The starting design was an antibody Fv modelled against the iron transporter FeoA, with its loops spread over a patch of β-strands, the adjoining turns and both ends of the target chain.

Target sequence: MPNNVCLLSDLTPGDSAIITSISEEAPDAVRRRLNDLGFAPGTPITMTRRAPMGDPSMFRLRDYNICLRKSEAQQLHVTTPTSP

Starting design: VH: DVQLQESGPSLVKPSQTLSLTCSVTGDSISDDVWSWIRKFPGNRLEYMGYVFYNGKTYYNPSLKSRISITRDTSKNQYYLDLNSVTTEDTATYYCANHNFDYWGQGTLVTVSA VL: DIVLTQSPATLSVTPGNSVSLSCRASQSVDKNLHWYQQKSHESPRLLIKYASTLESGIPSRFSGSGSGTDFTLSINSVETEDFGMYFCQQLLVFPYTFGGGTKLEIK

Predicted starting complex, target first:
């Protein structure tokens, strides 16, 4: 696995990534919600912050922000701009 | 609709800095990821680098000491500076967004004494 | 850097026939591969994104397939407007490299 491929849930504040896919094993309700929120392949995102309890995390997509729980974010594969 | 337009000199002398502007309309440059690509004579394409939402830049290692990408969000423009050019930098330069569904028309820059 | 090898370098075809263009990656890029058409004096035009998703506005005679290291762009019933250069690009590992291209020309 290339070092720049990970799950959205693996990002830390300040990290940038581009979504590559939604897990094929994602529950249908989660997949629909992620699609409705705009988490589609090719979408650039930035992880902005994590709640004090460690979950949820906030992500910027274009001009708006969305919070996802780890159970949702772990369903998204991303590639990061930096190479190992 | 999003439109991109490259502008800058068409002729640059060796050892000088090549400087190009990409003007973007129809979208805010702070809402996308913006890139520079060039096409050499002989149809070889090279991804030069890009600038992300937060202003961070990422450069092709083959260019890392010579390339700078900056932006001015108030003008809705982003820029390419390529230092210390040689004739091997003669190419058509394109600006494009991260999904590559919007490209500028391209601008030919010739490096010649 | 990931190397993309396109074959053949030139493909001569009579309009109406179907063709397949190959792109082979030096390591797996999963489905992170785009296909472009570029005609003389024009910008590249995105045809296929993520190996198999047809870009909006692109004729359905274009299709893409493959995953991992071996990818194919197919054109059913080539039309005269289809002649030109075709490039693949991987978008998994920066820098996002391009293939060397295939020239599609009239036979």
């Amino acid at each position: 696995m290339p070092n720049n491929v990970c799950l959205l849930s693996d990002l830390t504040p300040g990290d940038s990534a581009i979504i590559t896919s939604i897990s094929e094993e994602a529950p249908d309700a989660v997949r629909r919600r992620l699609n409705d929120l705009g988490f589609a392949p090719g979408t650039p995102i930035t992880m902005t912050r994590r709640a004090p309890m460690g979950d949820p995390s906030m992500f910027r997509l274009r001009d708006y922000n969305i919070c996802l729980r780890k159970s949702e974010a772990q369903q998204l594969h991303v590639t990061t701009p930096t190479s190992p | 609709d999003v439109q991109l337009q490259e502008s800058g000199p068409s002729l640059v002398k060796p050892s000088q800095t090549l400087s190009l502007t990409c003007s973007v309309t129809g979208d805010s440059i702070s809402d996308d990821v913006w890139s520079w690509i060039r096409k050499f004579p002989g149809n070889r394409l090279e991804y030069m680098g890009y600038v992300f939402y937060n202003g961070k830049t990422y450069y092709n290692p083959s260019l890392k000491s010579r390339i700078s990408i900056t932006r001015d969000t108030s003008k809705n423009q982003y820029y390419l500076d390529l230092n210390s050019v040689t004739t091997e930098d003669t190419a058509t330069y394109y600006c494009a967004n991260h999904n590559f569904d919007y490209w500028g028309q391209g601008t030919l820059v010739t490096v010649s004494a | 850097d990931i190397v993309l090898t396109q074959s053949p370098a030139t493909l001569s075809v009579t309009p109406g026939n179907s063709v397949s263009l190959s792109c082979r990656a030096s390591q797996s890029v999963d489905k992170n591969l785009h296909w472009y058409q570029q005609k003389s004096h024009e910008s590249p035009r995105l045809l296929i994104k993520y190996a198999s998703t047809l870009e909006s506005g692109i004729p359905s005679r274009f299709s893409g397939s493959g995953s991992g290291t071996d990818f194919t762009l197919s054109i059913n019933s080539v039309e005269t407007e289809d002649f030109g250069m075709y490039f693949c690009q991987q978008l998994l590992v920066f820098p996002y490299t391009f293939g060397g291209g295939t020239k599609l020309e009239i036979k």

All structures and changes in binding described here were computed from predicted interfaces rather than measured. Binder residues carry the prefix H: (heavy chain) or L: (light chain), target residues carry none, and numbering is sequential along each chain.

At the centre of the interface, H:Phe52 lay across Ser16, Ala17, Ile18 and Pro44, and H:Val33, H:Tyr53 and H:His98 also gathered around Pro44. Nearby, H:Asp31 and H:Asp27 formed salt bridges with Arg60 and Arg62, respectively, while H:Tyr50 and H:Tyr58 rested on Pro81. The light chain reached Thr20, the Pro41–Gly42 turn and the N-terminal segment.

The first mutant, H:Tyr53Asp, replaced a tyrosine that lay against Pro44, Ile45 and Arg62 and hydrogen-bonded to the backbone of Pro44 and Arg62. With aspartate in place, the binder was predicted to fall far short of the starting design, and it could not be placed reliably on the target. A short carboxylate probably could neither cover the proline nor reach the same backbone groups.

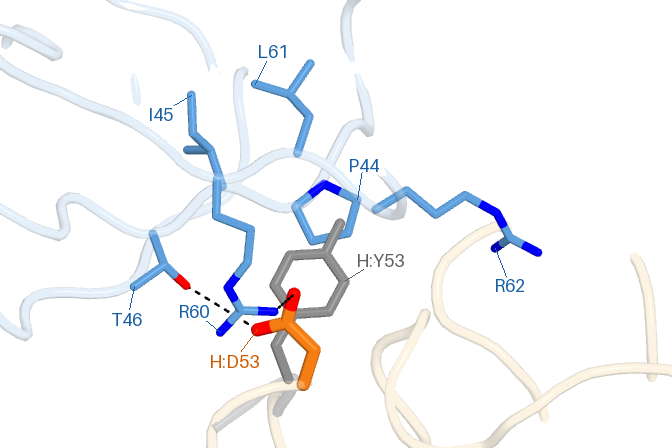
H:Tyr53Asp beside Pro44, Ile45 and Arg62, with the old side chain in gray, the new one in orange and target residues in blue. Each close-up shows one of several predicted models, with close polar atoms joined by dashes; the discussion ignores those that don't recur across predictions.

H:Phe52Trp/L:Asn32Met changed the central phenylalanine and an asparagine touching Thr20. This mutant was a better predicted binder than the starting design and became the current lead. The tryptophan kept the old contacts and added Pro81, the methionine stayed on Thr20, and L:Phe94 gained Thr82. Both new side chains offered more nonpolar surface, so either could have contributed.

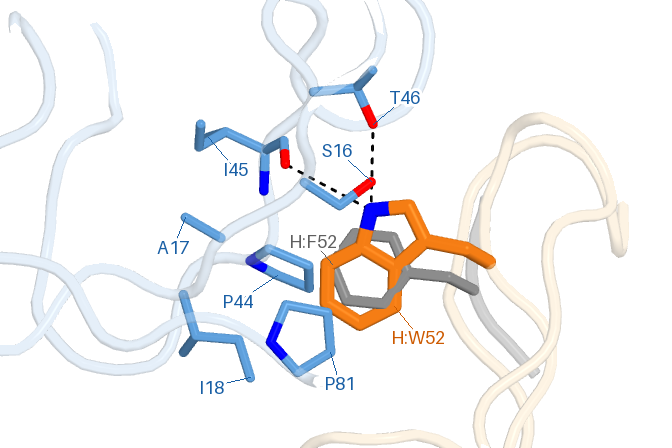
H:Phe52Trp among Ser16, Ala17, Ile18, Pro44 and Pro81.

H:Tyr58Leu/L:Phe94Tyr altered two rings that rested on Pro81 and Thr82, the second also on Ser83. The binder was expected to attach far less firmly than the current lead, and no dependable binding mode emerged. Removing one ring or adding a hydroxyl to the other may have disturbed the fit around the target's C-terminal tail.

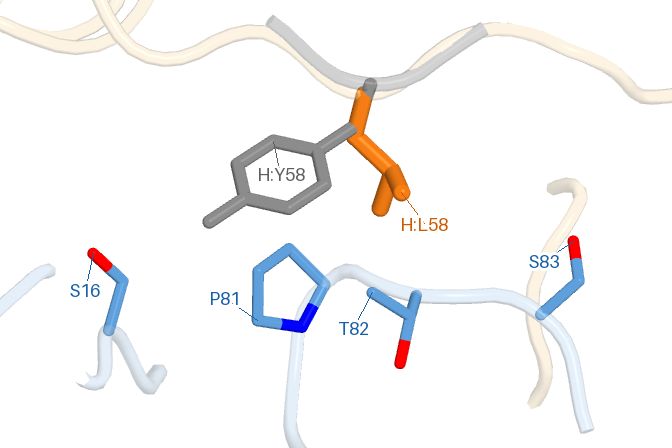
H:Tyr58Leu near Pro81 and Thr82, overlaid on the earlier pose.

H:Tyr53Val/L:Tyr50Arg replaced the tyrosine spanning Pro44, Ile45, Arg60 and Arg62 and the one covering Pro41 and Gly42. The pair severely compromised predicted affinity and left the binder's position uncertain. Valine lacked the reach and hydroxyl of tyrosine, and arginine brought charge to an uncharged turn, so both were plausible causes.

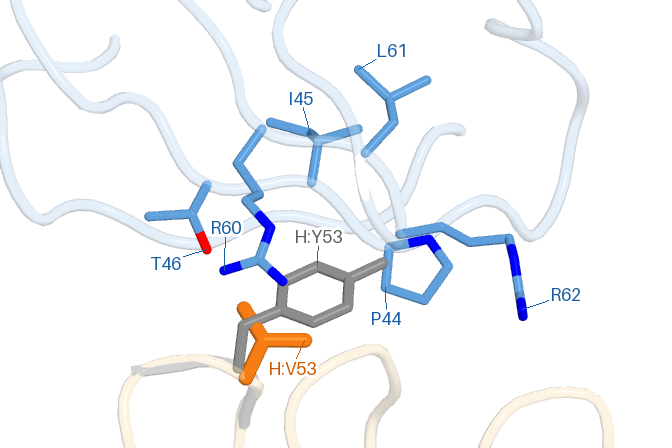
H:Tyr53Val near Pro44, Arg60 and Arg62, overlaid on the earlier pose.

H:Trp52Phe/L:Tyr96Phe restored the original central ring and removed the hydroxyl from a tyrosine that grazed Ile18, Thr80 and Pro81. The combination was computed to be strongly affinity-reducing, with no trustworthy pose. Because the starting design had accommodated H:Phe52, the lost hydroxyl may have mattered too, although the sparse contacts of L:Tyr96 did not show why.

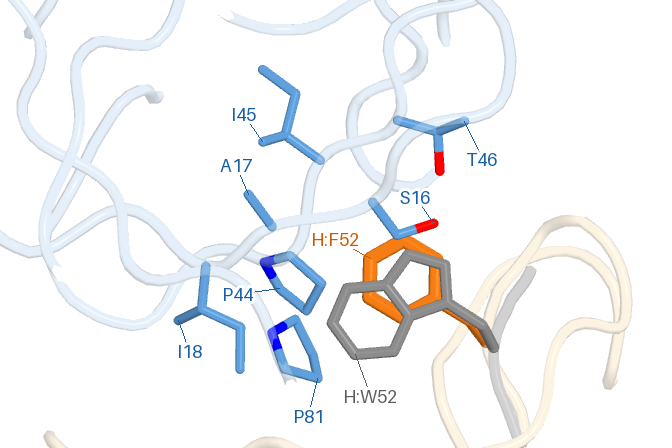
H:Trp52Phe beside Ile18, Pro44 and Pro81.

L:Phe94Val changed only the ring lying along Pro81, Thr82 and Ser83. With valine there, the modelled binder greatly underperformed the current lead. The valine merely brushed Thr82, and H:Tyr53 lost its bonds to the Pro44 and Arg62 backbone. New polar contacts formed with Ser16, Thr46 and Arg62, but apparently could not compensate for a looser hold on the tail.

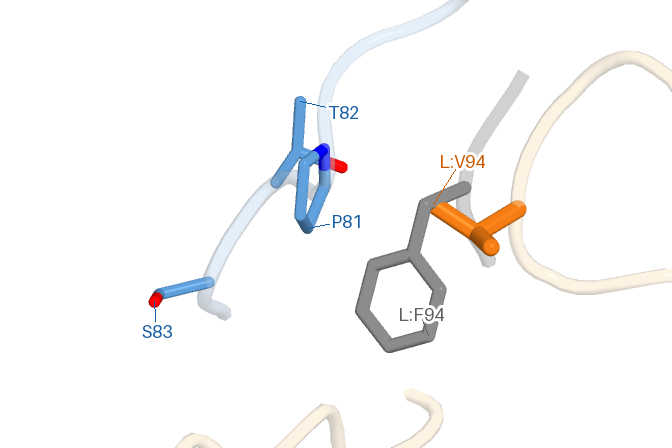
L:Phe94Val beside Pro81, Thr82 and Ser83.

H:Tyr58Ser exchanged the tyrosine on Pro81 and Thr82 for a small polar residue. The mutant was a far worse predicted binder than the current lead and had no well-defined placement. A hydroxyl alone seemed a poor substitute for a ring against the proline.

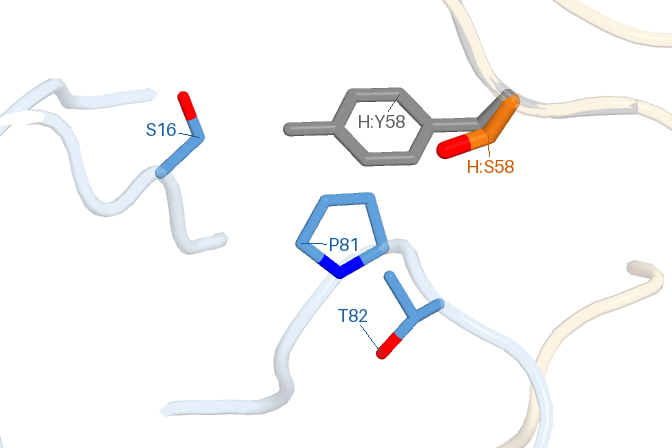
H:Tyr58Ser near Pro81 and Thr82, overlaid on the earlier pose.

H:Trp52Thr/L:Tyr50Val put small branched residues in place of the rings over the central patch and the Pro41–Gly42 turn. Carrying both, the binder was expected to hold the target much less firmly. Its contacts could not be assigned reliably, but the loss of two broad surfaces was a likely cause.

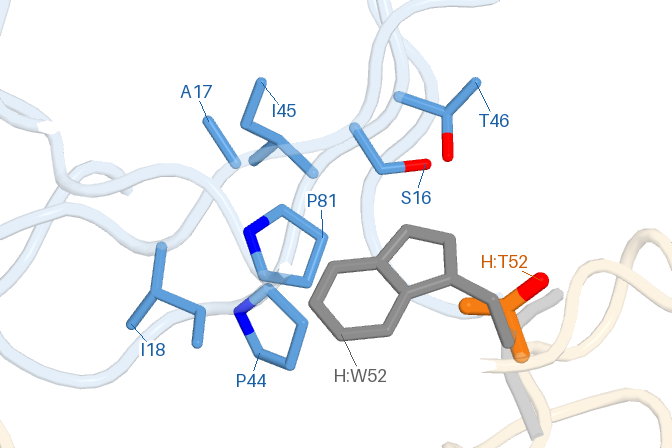
H:Trp52Thr near Ile18, Pro44 and Pro81, overlaid on the earlier pose.

H:Val33Trp/H:His98Tyr enlarged two residues touching Pro44, of which the histidine also met Ile18. These mutations sharply lowered computed affinity, and no convincing complex resulted. The space around Pro44 may have been too crowded for one or both larger rings.

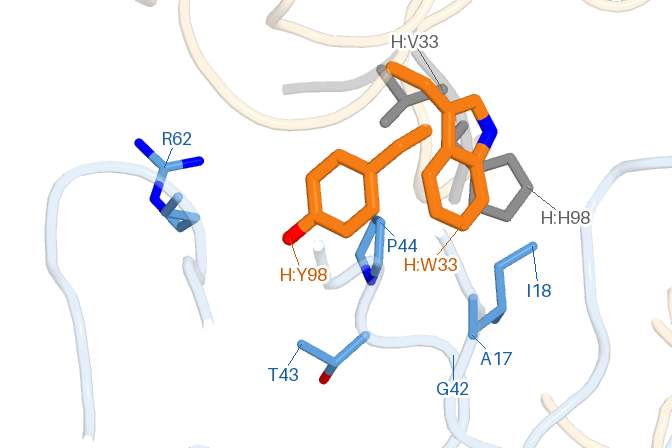
H:Val33Trp/H:His98Tyr around Ile18 and Pro44, overlaid on the earlier pose.

H:Trp52Gln/L:Tyr50Phe replaced the central tryptophan and removed the hydroxyl from the ring on Pro41 and Gly42. The prediction classed the pair as strongly affinity-reducing and left its geometry unresolved. A flexible, polar glutamine probably covered Ile18 and the prolines poorly, though this mutant alone could not separate the two mutations.

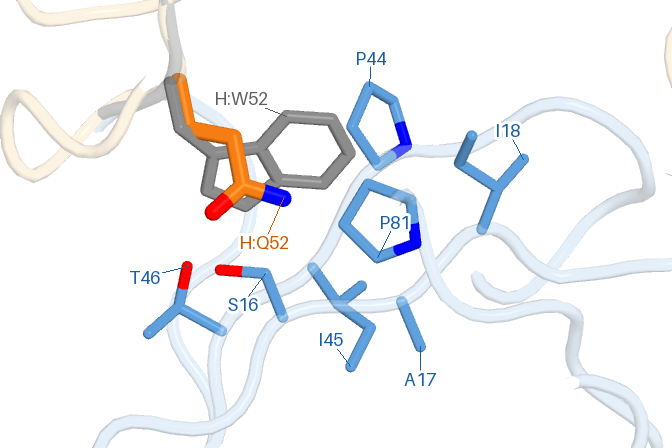
H:Trp52Gln near Ile18, Pro44 and Pro81, overlaid on the earlier pose.

L:Asp30Ile changed an aspartate that made no consistent contact with the target. With isoleucine in place, the binder was predicted to outperform the current lead, and the mutation was kept. The isoleucine settled against Pro2, while L:Leu92 shifted its packing from Val5 to Thr79 and H:Tyr53 left Ile45. The gain plausibly came from turning an unpartnered charge into a hydrophobic contact at the rim.

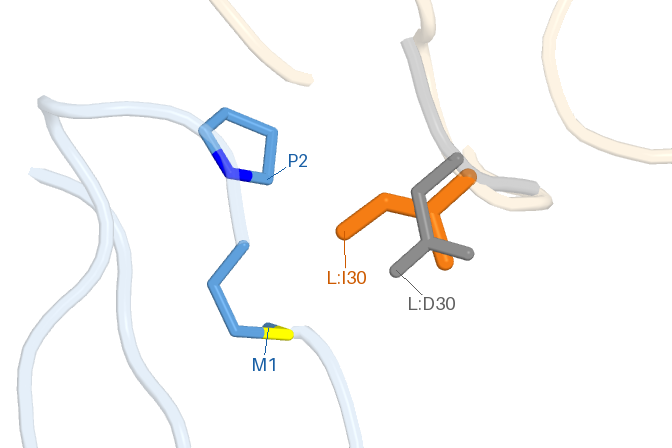
L:Asp30Ile beside Met1 and Pro2.

H:Tyr53Ala/L:Pro95Asp altered the tyrosine bonded to the Pro44 and Arg62 backbone and a proline that skimmed Ser83. The mutant was a much poorer modelled binder than the current lead, with no reliable pose. Alanine could supply neither the ring nor its hydrogen bonds, and replacing the proline may also have loosened the light chain's third loop.

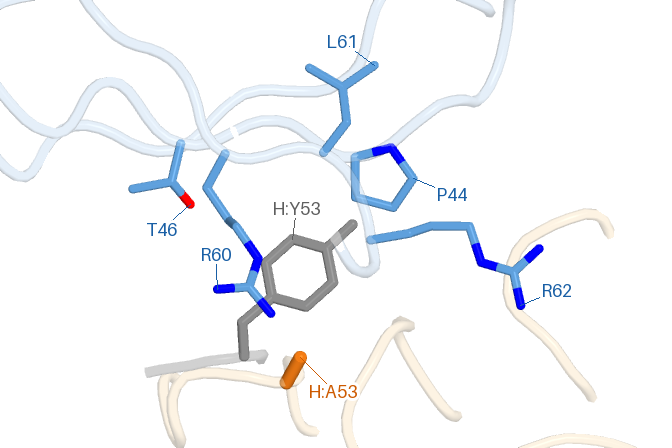
H:Tyr53Ala beside Pro44, Arg60 and Arg62.

H:Tyr58Val substituted a small hydrophobic residue for the ring on Pro81 and Thr82. The binder was expected to attach far less firmly, and its orientation was uncertain. Taken with the serine result, this suggested that the site needed the length and flat face of a ring.

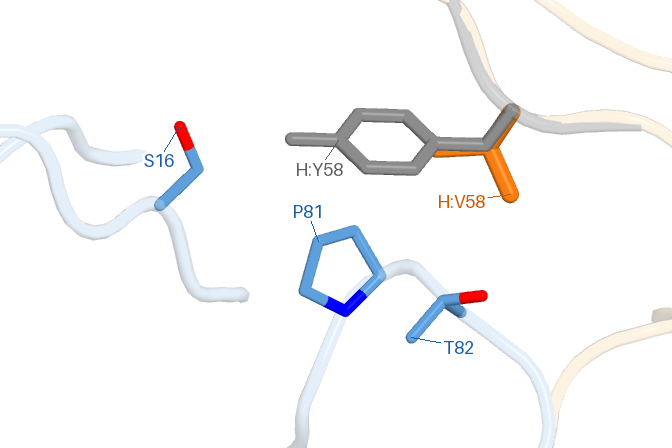
H:Tyr58Val near Pro81 and Thr82, overlaid on the earlier pose.

H:Asp101Glu/L:Tyr50Phe lengthened an acidic residue with no stable target contact and again removed the hydroxyl from the ring over Pro41 and Gly42. The pair boosted predicted affinity and was carried forward. The phenylalanine covered the same turn and the glutamate still had no steady partner on the target, so the contacts did not explain the gain. The result did, however, point to H:Trp52Gln as the likelier liability in its earlier pairing with L:Tyr50Phe.

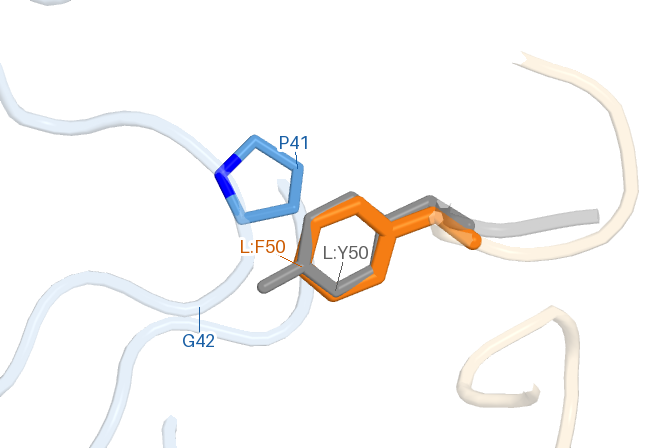
L:Tyr50Phe beside Pro41 and Gly42.

H:Asn99Pro replaced an asparagine in marginal contact with Gly42. It was computed to be affinity-enhancing and joined the current lead. The proline sat against Gly42 and H:His98 gained a backbone hydrogen bond to Arg62, which lost its salt bridge with H:Asp27 and its backbone bond with H:Asp31. Proline may have stiffened the loop in a shape suited to the turn, where glycine allowed a close approach.

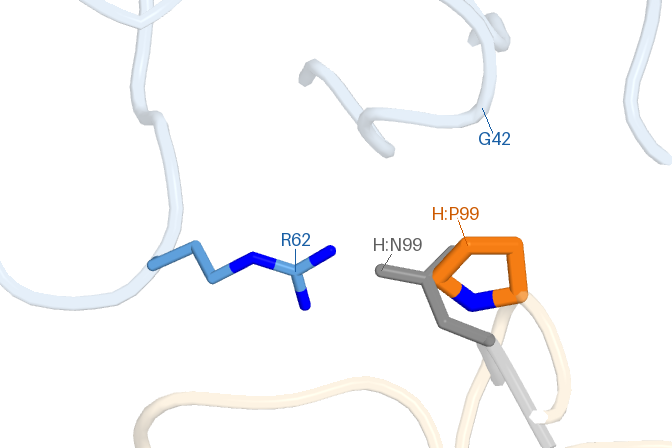
H:Asn99Pro with Gly42 and Arg62.

H:Tyr58Asn put an amide in place of the ring on Pro81 and Thr82. The resulting binder fell far below the current lead in the prediction. The asparagine hydrogen-bonded to the Thr82 backbone, but H:Tyr50 lost its bond to Pro81, and H:Tyr53 moved its bonds from Pro44 and Arg62 to Thr46 and Arg60. A new hydrogen bond apparently could not replace the aromatic packing.

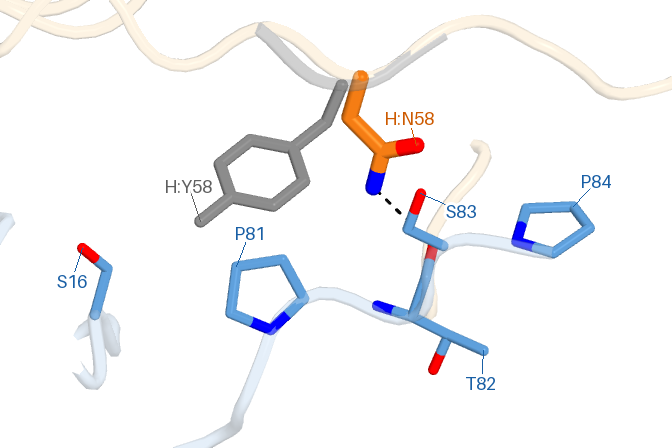
H:Tyr58Asn beside Pro81, Thr82 and Ser83.

L:Leu92Arg changed a leucine that lay against Pro2 and Thr79 and made backbone hydrogen bonds to Asn4 and Thr79. This mutant was a far worse predicted binder than the current lead. The arginine only grazed Asn4, Val5 and Thr79, and although the heavy chain gained contacts with Ser16 and Ile45, H:His98 lost its bond to Arg62 and H:Pro99 left Gly42. A long, charged side chain probably fitted this site poorly and shifted the whole binder.

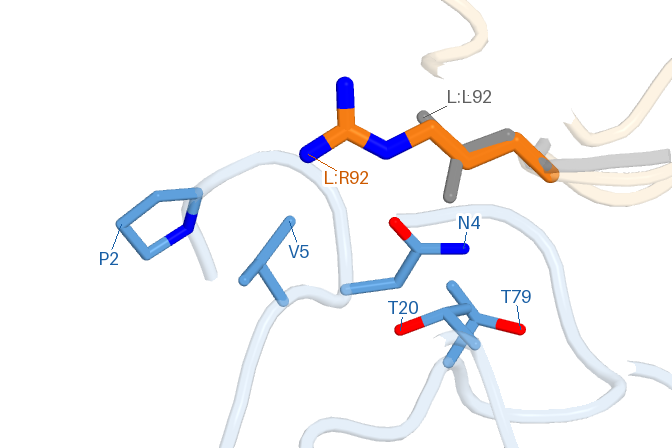
L:Leu92Arg among Pro2, Asn4, Val5 and Thr79.

L:Met32Asn returned the methionine on Thr20 to the original residue. The binder was expected to attach less firmly than the current lead. Asparagine still touched Thr20, but H:Tyr53 and H:His98 lost their packing against Pro44, and H:Tyr53 traded its bond to Arg62 for bonds to Thr46. This reversal indicated that methionine helped in its own right, perhaps by fitting the threonine methyl group better.

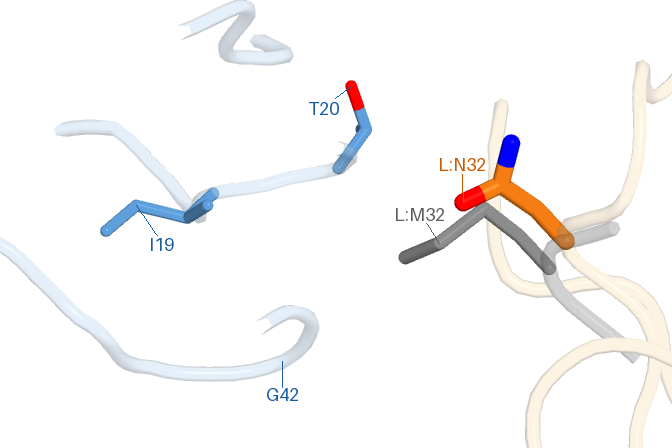
L:Met32Asn beside Ile19, Thr20 and Gly42.

The best design overall therefore carried H:Phe52Trp/H:Asn99Pro/H:Asp101Glu/L:Asp30Ile/L:Asn32Met/L:Tyr50Phe. It was predicted to bind far better than the starting design, through a confidently modelled interface.

Final design: VH: DVQLQESGPSLVKPSQTLSLTCSVTGDSISDDVWSWIRKFPGNRLEYMGYVWYNGKTYYNPSLKSRISITRDTSKNQYYLDLNSVTTEDTATYYCANHPFEYWGQGTLVTVSA VL: DIVLTQSPATLSVTPGNSVSLSCRASQSVIKMLHWYQQKSHESPRLLIKFASTLESGIPSRFSGSGSGTDFTLSINSVETEDFGMYFCQQLLVFPYTFGGGTKLEIK

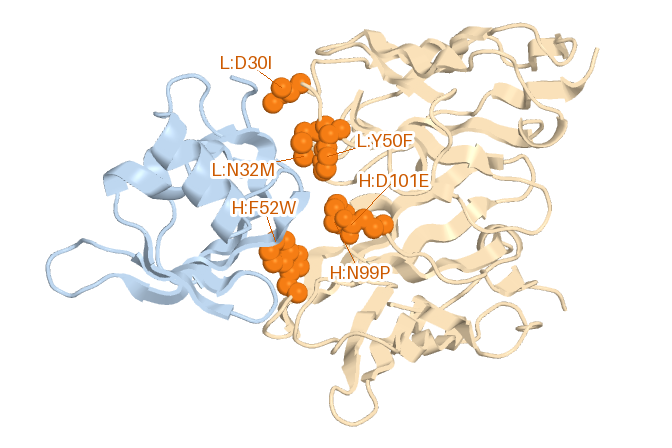
The final complex, with the target in pale blue, the binder in pale orange and side chains that differ from the start as orange spheres.

The predictions favored a binder that met the exposed prolines of FeoA with aromatic rings: H:Trp52 across Ile18, Pro44 and Pro81, H:Tyr53 on Pro44 with hydrogen bonds to the target backbone, H:Tyr58 and L:Phe94 on the tail at Pro81, and L:Phe50 on Pro41. Around this core they favored nonpolar residues, with L:Ile30 and L:Leu92 at Pro2, L:Met32 at Thr20 and H:Pro99 at Gly42, while the salt bridges came from H:Asp31 and H:Asp32 facing Arg60 and Arg62. They disfavored replacing the rings with smaller or nonaromatic side chains, introducing arginine at L:Leu92, and enlarging H:Val33 and H:His98 together. Where such packing was lost, new hydrogen bonds did not make up for it.